Side-chain swaps in a nanobody designed against thioredoxin

The target was thiol reductase thioredoxin, a member of a family of thiol-disulfide exchange proteins. The site was a mostly helical surface, with a hydrophobic middle and charged and polar residues around the rim.

Target sequence: MRRVTIKNFWSYDSDECNIQIPIIKDLEEIFKGRVVFENINAEENKEEVERYGIKEFPTIIVECNGREKERFIGLTQELFLKKAIERALSECQ

Starting nanobody: QVQLQESGGGLVQPGGSLRLSCIASGRTSSITLMGWFRQVPGKERTFVSGISWRRDKPYYVNSVKGRFTISRDRAKNTVYLQMNSLKPEDTAVYYCAAVELPEFLLYWGQGTQVTVSS

Predicted complex (target, then binder):
């Protein structure tokens, strides 16, 4: 079974993370049942932030079966993320 | 638990101005940001402007910088979007949004139409 995951790394110290939420929520509804969304708080997940090399927030990573396909640093508008998710769904085998 | 009410949309000529308002009511004490998104039919909703509640810091998408100004009245839980030098490409339904972190809660208004046409 293929699995496409969107990891949204966020921090209390970034106002752009607040702005990213409406975009993430729209995408969650669009891809309901086909994509897993994870919102990862940096202050509570320092090991994962370090492992992924996250330096700015928000950072959004699109994965297929745990393998990183694309990475978006900073506030990212819905169209760019939607297209990246569609690519991942098409290519994830 | 939070209700948002927009007002101030309408029809204007290119180069004109409009001022949008959004009043938040209900359990508003946990709001971390309020702002504006816009949507053209058939397209994705896009960020326009937002203001941090904690830092009182405004944010703008590049296409509106210098033309739009977001402000707030903290006592009334109201945000305003002053839109100057309007262009046809600003035509959209404008939605007010309020966000609460870390709960990832999101509230939308009903939307207000802005039409810029000669």
């Amino acid at each position: 079974m293929r699995r496409v995951t969107i990891k949204n790394f966020w921090s209390y110290d970034s106002d752009e993370c607040n702005i990213q939420i409406p975009i993430i929520k729209d995408l969650e509804e669009i891809f309901k049942g086909r994509v897993v969304f994870e919102n990862i708080n940096a202050e509570e997940n320092k090991e994962e932030v370090e492992r992924y090399g996250i330096k700015e927030f928000p950072t959004i990573i699109v994965e297929c079966n745990g393998r990183e396909k694309e990475r978006f640093i900073g506030l990212t508008q819905e169209l760019f993320l939607k297209k990246a998710i569609e690519r991942a769904l098409s290519e994830c085998q | 638990q939070v209700q948002l009410q927009e007002s101030g949309g309408g029809l204007v000529q290119p180069g004109g101005s409009l001022r949008l308002s959004c009043i938040a009511s209900g359990r508003t004490s946990s709001i971390t940001l309020m702002g504006w998104f816009r949507q053209v039919p058939g397209k994705e909703r896009t960020f326009v402007s937002g203001i941090s509640w904690r830092r009182d810091k405004p944010y703008y998408v590049n296409s509106v910088k210098g033309r739009f100004t977001i402000s707030r009245d903290r006592a009334k839980n109201t945000v305003y979007l002053q839109m100057n030098s309007l262009k046809p490409e600003d035509t959209a339904v404008y939605y007010c949004a309020a966000v609460e972190l870390p709960e990832f809660l999101l509230y939308w208004g009903q939307g207000t139409q802005v039409t810029v046409s000669s």

Residues are numbered sequentially along each chain, not by an antibody scheme. Every structure and every effect on binding described here came from computation, not experiment.

At the start, the nanobody's CDR3 loop lay across target Trp10, Ile21 and Pro22, CDR1 met Asn18, and CDR2 surrounded Asp15. Framework residues reached target Ile23, Asp26 and the stretch from Leu75 to Lys82. Each mutant was compared with the parent, the best design so far, and its swaps were carried forward only if it became the new parent. Swaps always refer to nanobody residues.

The first mutant combined Tyr59→Trp in CDR2 with Val99→Ile in CDR3. Tyr59 had hydrogen-bonded to target Asp15 and touched Ile19, while Val99 lay against Asn18, Ile21 and Pro22. The mutant was predicted to bind far more weakly. Trp59 reached Glu16 but lost the hydrogen bond, Ile99 left Asn18, and framework Arg45 lost its salt bridge to Asp26. The extra bulk may have shifted the nanobody, though neither swap could be blamed alone.

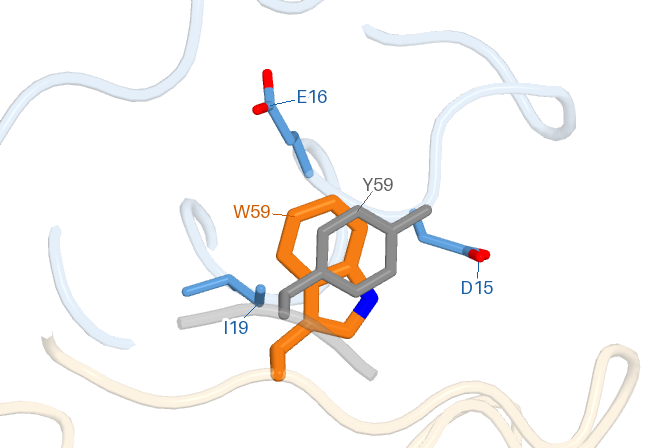
Tyr59→Trp beside target Asp15, Glu16 and Ile19, with the old side chain gray, the new one orange and target residues blue. Throughout, dashed lines are the polar contacts of just the one model drawn; the discussion ignores those that don't recur across predictions.

Thr32→Ala changed a CDR1 residue that hydrogen-bonded to target Asn18. The swap was expected to hurt binding. Alanine, with no hydroxyl, only grazed Asn18, and nanobody Val99 and Leu101 also lost touch with it. The threonine's bond probably helped seat the neighboring CDR3.

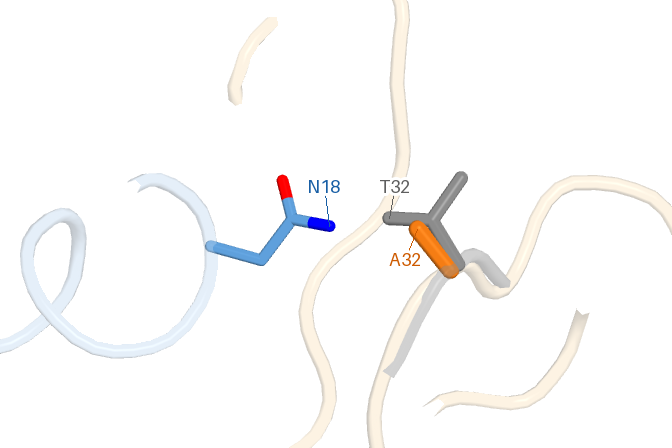
Thr32→Ala beside target Asn18.

Ser52→Gly in CDR2 came with Leu105→Pro in CDR3. Ser52 had hydrogen-bonded to target Asp15, whereas Leu105 had no lasting target contact. Predicted binding fell sharply. Gly52 hardly reached Asp15, Pro105 found no partner, and framework Phe47 lost its hold on Leu75 and Gln77. The missing hydroxyl, altered backbone flexibility in either loop, or both could have been responsible.

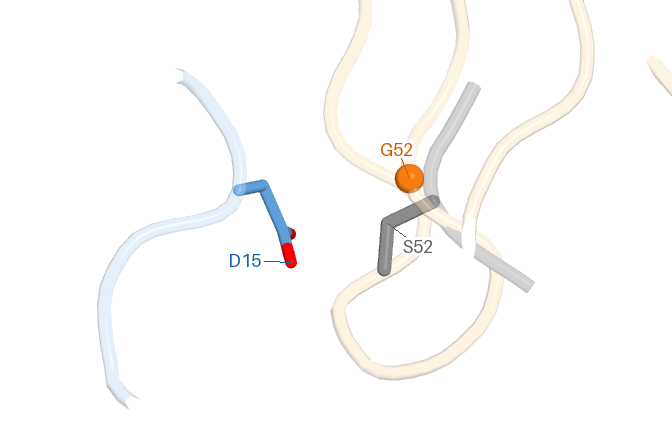
Ser52→Gly beside target Asp15.

Val99→Phe and Pro102→Val both lay in CDR3, where the valine touched target Asn18, Ile21 and Pro22 and the proline rested on Trp10 and Tyr12. Together they were predicted to diminish binding greatly. Phe99 kept Ile21 and Pro22 but not Asn18, Val102 made no stable contact, and nanobody Thr32 lost its hydrogen bond. Proline rings sit well against aromatic faces, so losing that fit may have added to any crowding from phenylalanine.

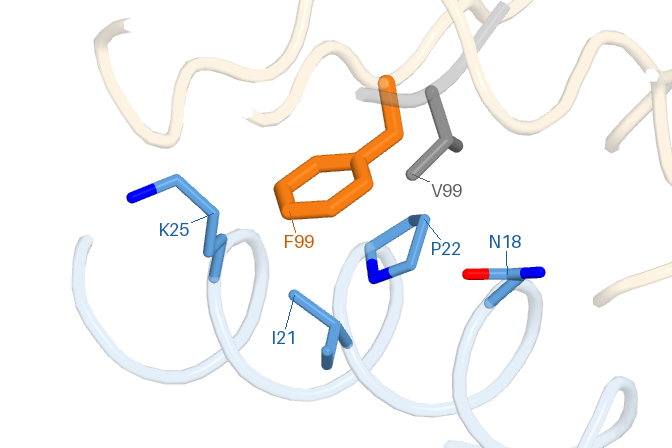
Val99→Phe with target Asn18, Ile21, Pro22 and Lys25.

Tyr59→Val was paired with Phe104→Asp. Tyr59 had bridged target Asp15 and Ile19, while Phe104 in CDR3 lay against Trp10, Ile21 and Asn39, with a backbone hydrogen bond to Lys25. Much weaker binding was predicted. The complex could not be modelled reliably, leaving no contacts to interpret. Shortening the tyrosine and placing a charge on a largely nonpolar patch were both plausible costs.

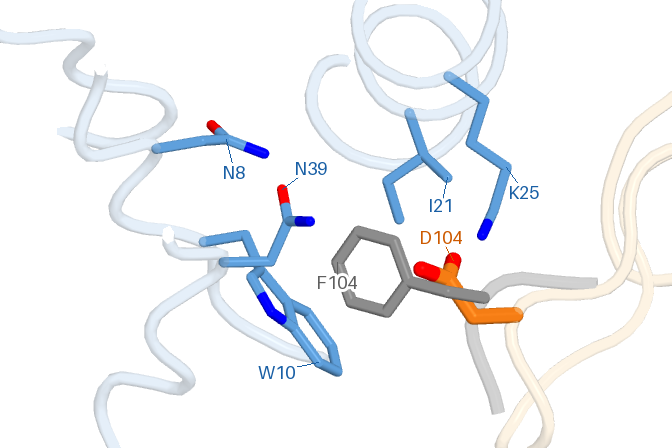
Phe104→Asp with target Trp10, Ile21, Lys25 and Asn39.

Leu101→Tyr replaced a CDR3 side chain nestled among target Trp10, Asn18 and Ile21. This mutant was expected to bind far more weakly. The tyrosine met Tyr12 instead, while nanobody Val99 lost Ile21 and Pro102 lost Trp10. The long, flat ring apparently did not fit the leucine's space and disturbed the loop around it.

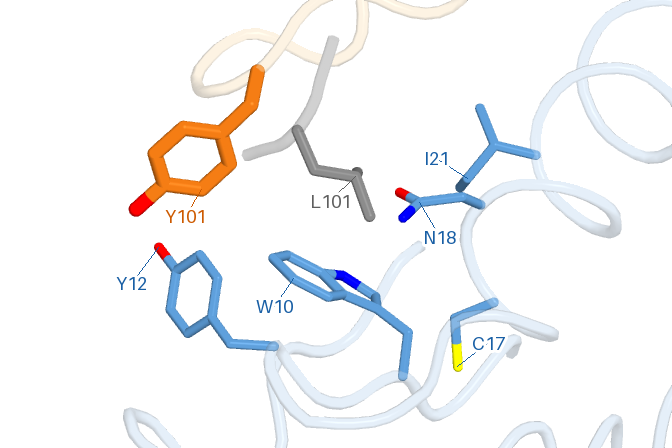
Leu101→Tyr with target Trp10, Tyr12, Asn18 and Ile21.

Ser52→Thr added a methyl group to a residue hydrogen-bonded to target Asp15. The swap was predicted to hurt binding badly. Threonine still touched Asp15 but no longer bonded to it, and framework contacts with Asp26, Leu75 and Lys82 loosened. Branching may have turned the hydroxyl away: keeping a functional group does not guarantee keeping its geometry.

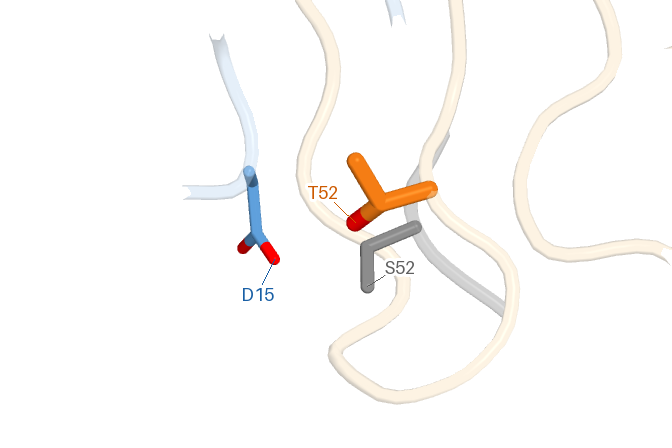
Ser52→Thr beside target Asp15.

Lys57→Asn altered a CDR2 residue that only brushed target Asp15. The prediction was for weaker binding. Asn57 was just as peripheral; nanobody Arg55 gained a hydrogen bond to the Tyr12 backbone, while framework contacts with Ile23 and Gln77 disappeared. Removing a positive charge near an acidic patch may have mattered, but the local contacts did not explain the result.

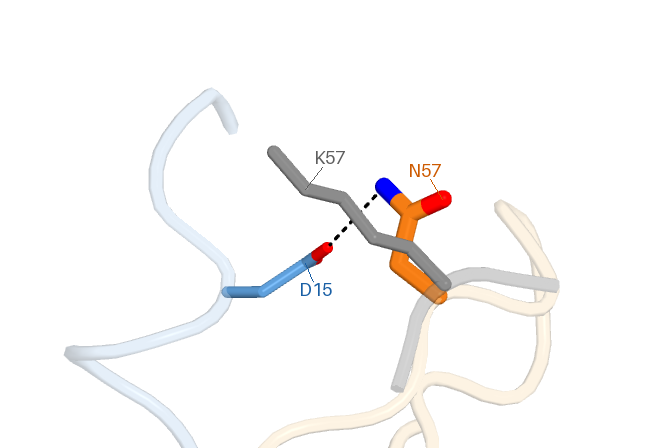
Lys57→Asn beside target Asp15.

Leu33→Phe in CDR1 accompanied Arg55→Lys in CDR2. Leu33 had rested against target Asn18 and Ile19, and Arg55 had formed a salt bridge with Asp15 and a hydrogen bond to the Asp13 backbone. The pair was predicted to diminish binding. Both new residues kept these interactions, and only the contact of framework Phe47 with Leu75 was lost, so the contacts offered little explanation.

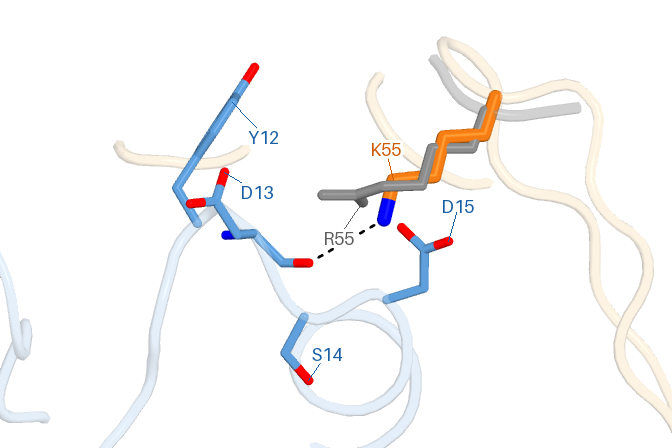
Arg55→Lys with target Tyr12, Asp13, Ser14 and Asp15.

Leu33→Gln changed the same CDR1 leucine, the one against target Asn18 and Ile19. A large loss of binding was predicted, and no trustworthy model of the complex emerged. A polar amide was probably a poor cover for the hydrocarbon side chain of Ile19.

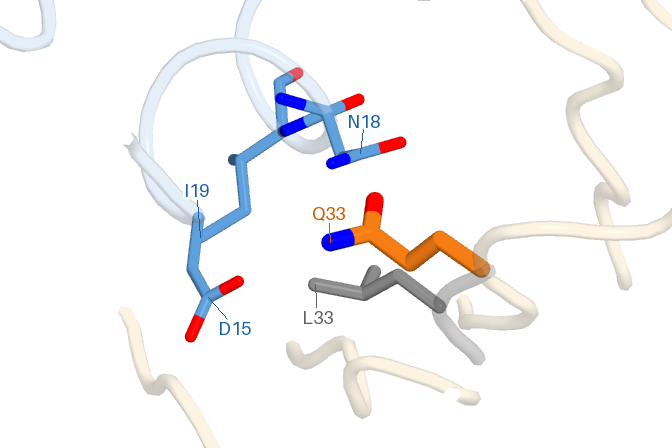
Leu33→Gln with target Asp15, Asn18 and Ile19.

Phe104→Asn and Leu106→Phe were made together in CDR3. Phe104 had covered target Trp10, Ile21 and Asn39, and Leu106 had touched Pro22 and Lys25. The mutant was expected to bind much more weakly. Asn104 lost Asn39 and the backbone bond to Lys25. Phe106 kept the leucine's partners, but nanobody Val99 and Leu101 came away from Ile21. Polarity at 104, bulk at 106, or both may have unseated the loop.

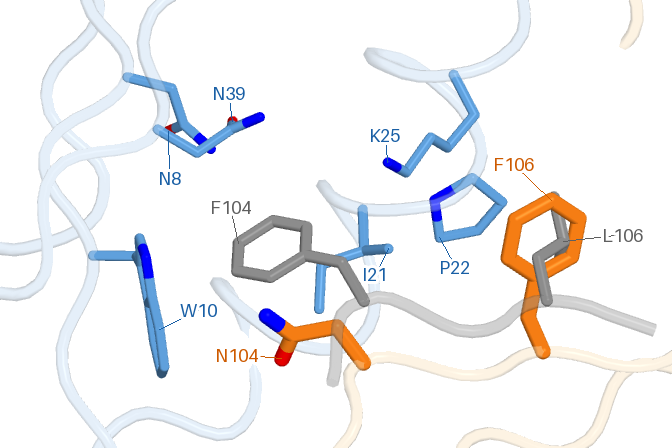
Phe104→Asn and Leu106→Phe with target Trp10, Ile21, Pro22, Lys25 and Asn39.

Tyr59→Phe came with Leu101→Glu. The tyrosine had hydrogen-bonded to target Asp15, and the leucine had touched Trp10, Asn18 and Ile21. These swaps were expected to hurt binding. Phe59 lay against Asp15, Glu16 and Ile19 without the bond, while Glu101 bonded to Asn18 but gave up Trp10 and Ile21. The new polar contact apparently did not repay the lost hydroxyl and nonpolar cover.

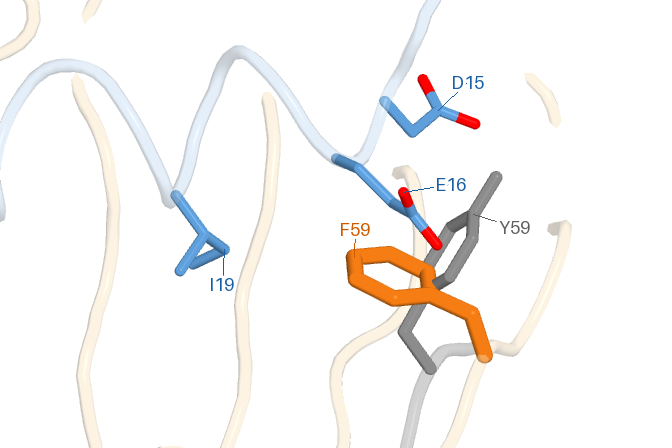
Tyr59→Phe with target Asp15, Glu16 and Ile19.

Arg54→Met and Arg55→Ile changed neighbors in CDR2. Arg54 had only skimmed target Tyr12 and Asp13, whereas Arg55 bonded to Asp15 and the Asp13 backbone. Binding was predicted to drop steeply. Met54 had no consistent contact, and Ile55 touched Asp15 without either polar interaction. Stripping positive charge from beside the aspartates was the likely cost.

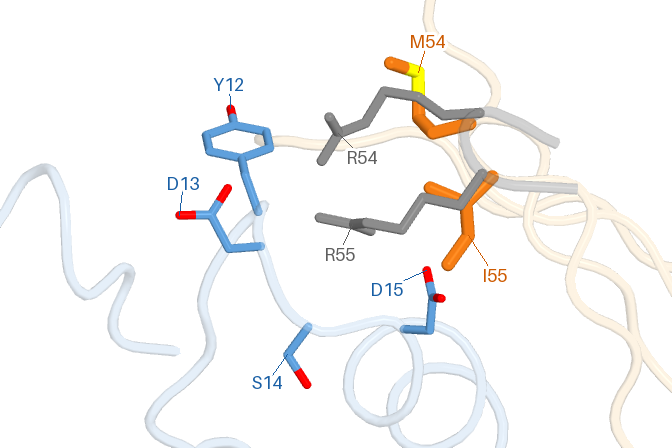
Arg54→Met and Arg55→Ile with target Tyr12, Asp13, Ser14 and Asp15.

Lys57→Arg was combined with Val99→Tyr. Lys57 had sat at the fringe of target Asp15, and Val99 against Asn18, Ile21 and Pro22. The mutant was predicted to bind far more weakly, and its position on the target was uncertain. Every larger residue tried at 99 had fared poorly, suggesting limited room, although each came with a second swap.

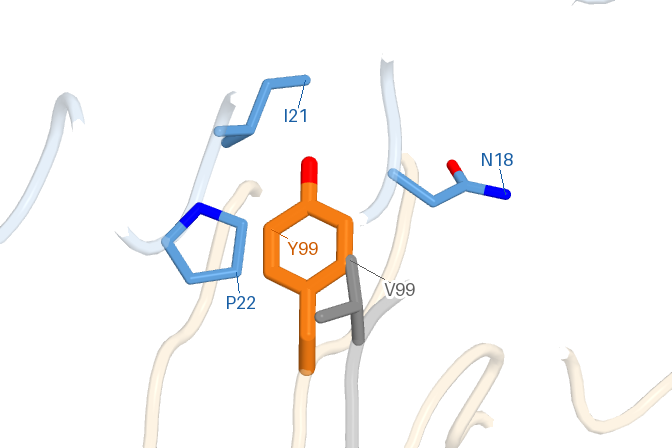
Val99→Tyr with target Asn18, Ile21 and Pro22.

Arg55→Gly removed the side chain that paired with target Asp15 and bonded to the Asp13 backbone. This was predicted to diminish binding severely. Glycine held no target residue, and nanobody Ser52 also lost its hydrogen bond to Asp15. The arginine thus seemed to support its neighbor as well as supply charge, though glycine may also have loosened the loop.

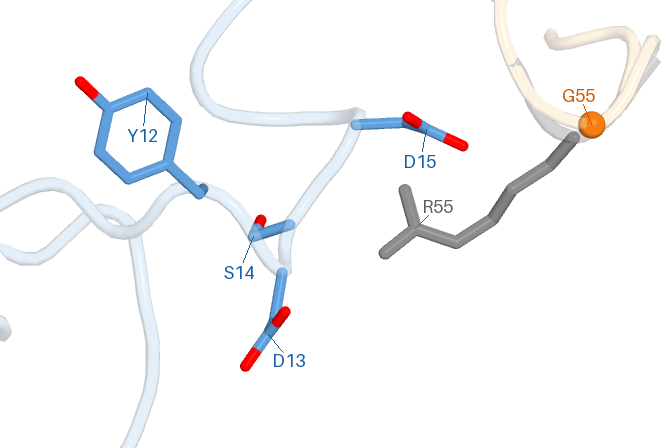
Arg55→Gly with target Tyr12, Asp13, Ser14 and Asp15.

Met34→Val changed a CDR1 residue with no persistent target contact. The mutant was predicted to bind more tightly and became the parent. Val34 did not engage the target either, so contacts could not explain the gain. This position usually points into the nanobody core, where a compact, branched residue might have steadied the loop.

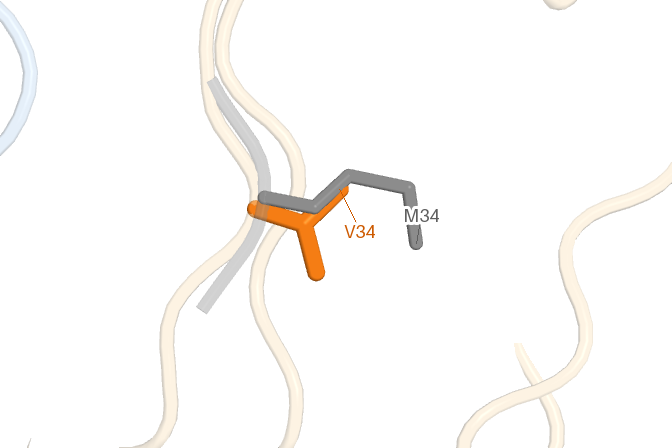
Met34→Val, with no target residue close enough to be drawn.

On this parent, Phe104→Leu was paired with Leu106→Val. Phe104 had lain against target Trp10, Ile21 and Asn39, and Leu106 against Pro22 and Lys25. The pair was expected to boost binding, and both swaps were carried forward. Leu104 kept the phenylalanine's contacts, including the backbone bond to Lys25, and Val106 added Ile21, although nanobody Val99 lost Asn18. Smaller hydrophobic side chains may have let the loop settle closer, but neither swap was tested alone.

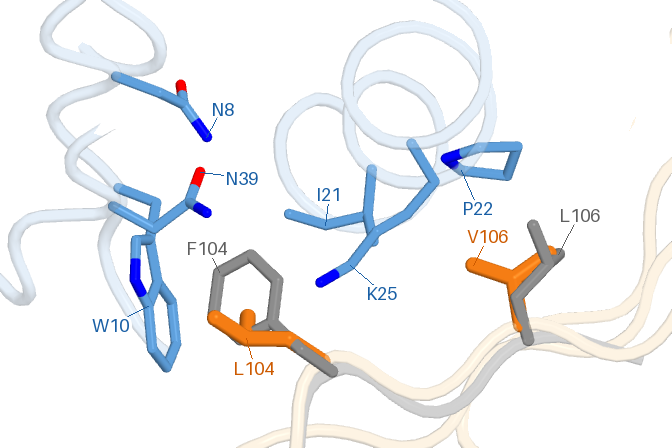
Phe104→Leu and Leu106→Val with target Trp10, Ile21, Pro22, Lys25 and Asn39.

Leu104→Val shortened the new parent's leucine, which touched target Trp10, Ile21 and Asn39. The swap was expected to hurt binding and was not kept. Valine retained the same partners, but framework Phe37 lost Ile23, and Phe47 lost Leu75 and Gln77. The shorter side chain may have filled the space less well and tilted the nanobody.

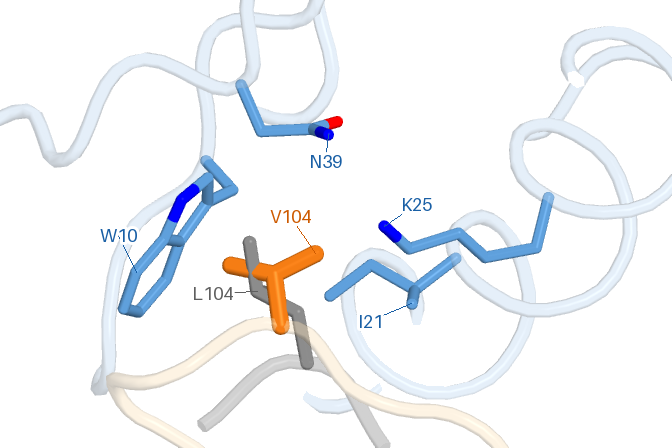
Leu104→Val with target Trp10, Ile21, Lys25 and Asn39.

The best design overall carried Met34→Val, Phe104→Leu and Leu106→Val. It was predicted to bind far more tightly than the starting nanobody, and its interface was modelled with confidence.

Final nanobody: QVQLQESGGGLVQPGGSLRLSCIASGRTSSITLVGWFRQVPGKERTFVSGISWRRDKPYYVNSVKGRFTISRDRAKNTVYLQMNSLKPEDTAVYYCAAVELPELLVYWGQGTQVTVSS

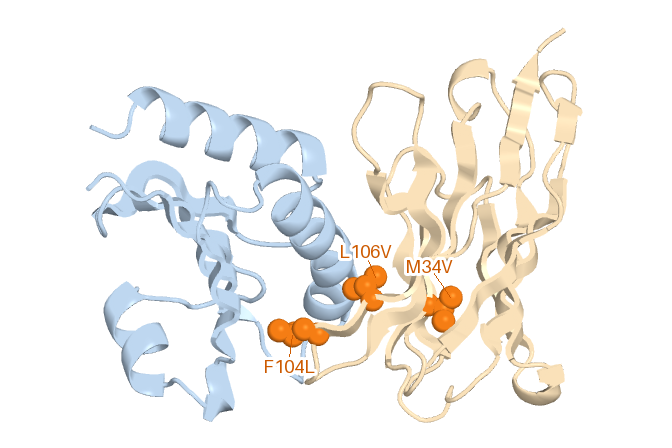
The whole final complex, with the target pale blue, the nanobody pale orange and the side chains that differ from the start as orange spheres.

The predictions favored modestly sized nonpolar side chains over target Trp10, Tyr12, Ile21 and Pro22: nanobody Val99, Leu101, Pro102, Leu104 and Val106, with valine also at 34 behind the interface. Around target Asn18 and Ile19, they favored the hydroxyl of Thr32 and the nonpolar Leu33. Target Asp15 was best served by hydrogen bonds from Ser52 and Tyr59, with positive charge nearby. Arg55 appeared worth keeping, although its contacts were not among those of the final model.

The framework carried the rest. Nanobody Phe37, Phe47 and Trp108 covered target Ile19, Pro22, Ile23 and Leu75, while Glu44 and Arg45 paired with Lys82 and Asp26. These positions were never swapped, but several of their contacts often vanished in mutants with weaker predicted binding. The predictions argued against large rings at 99 and 101, polar residues at 33, 101 and 104, shrinking 104 to valine, and removing hydroxyls or positive charge near Asp15, with the caution that several of these lessons rested on paired swaps.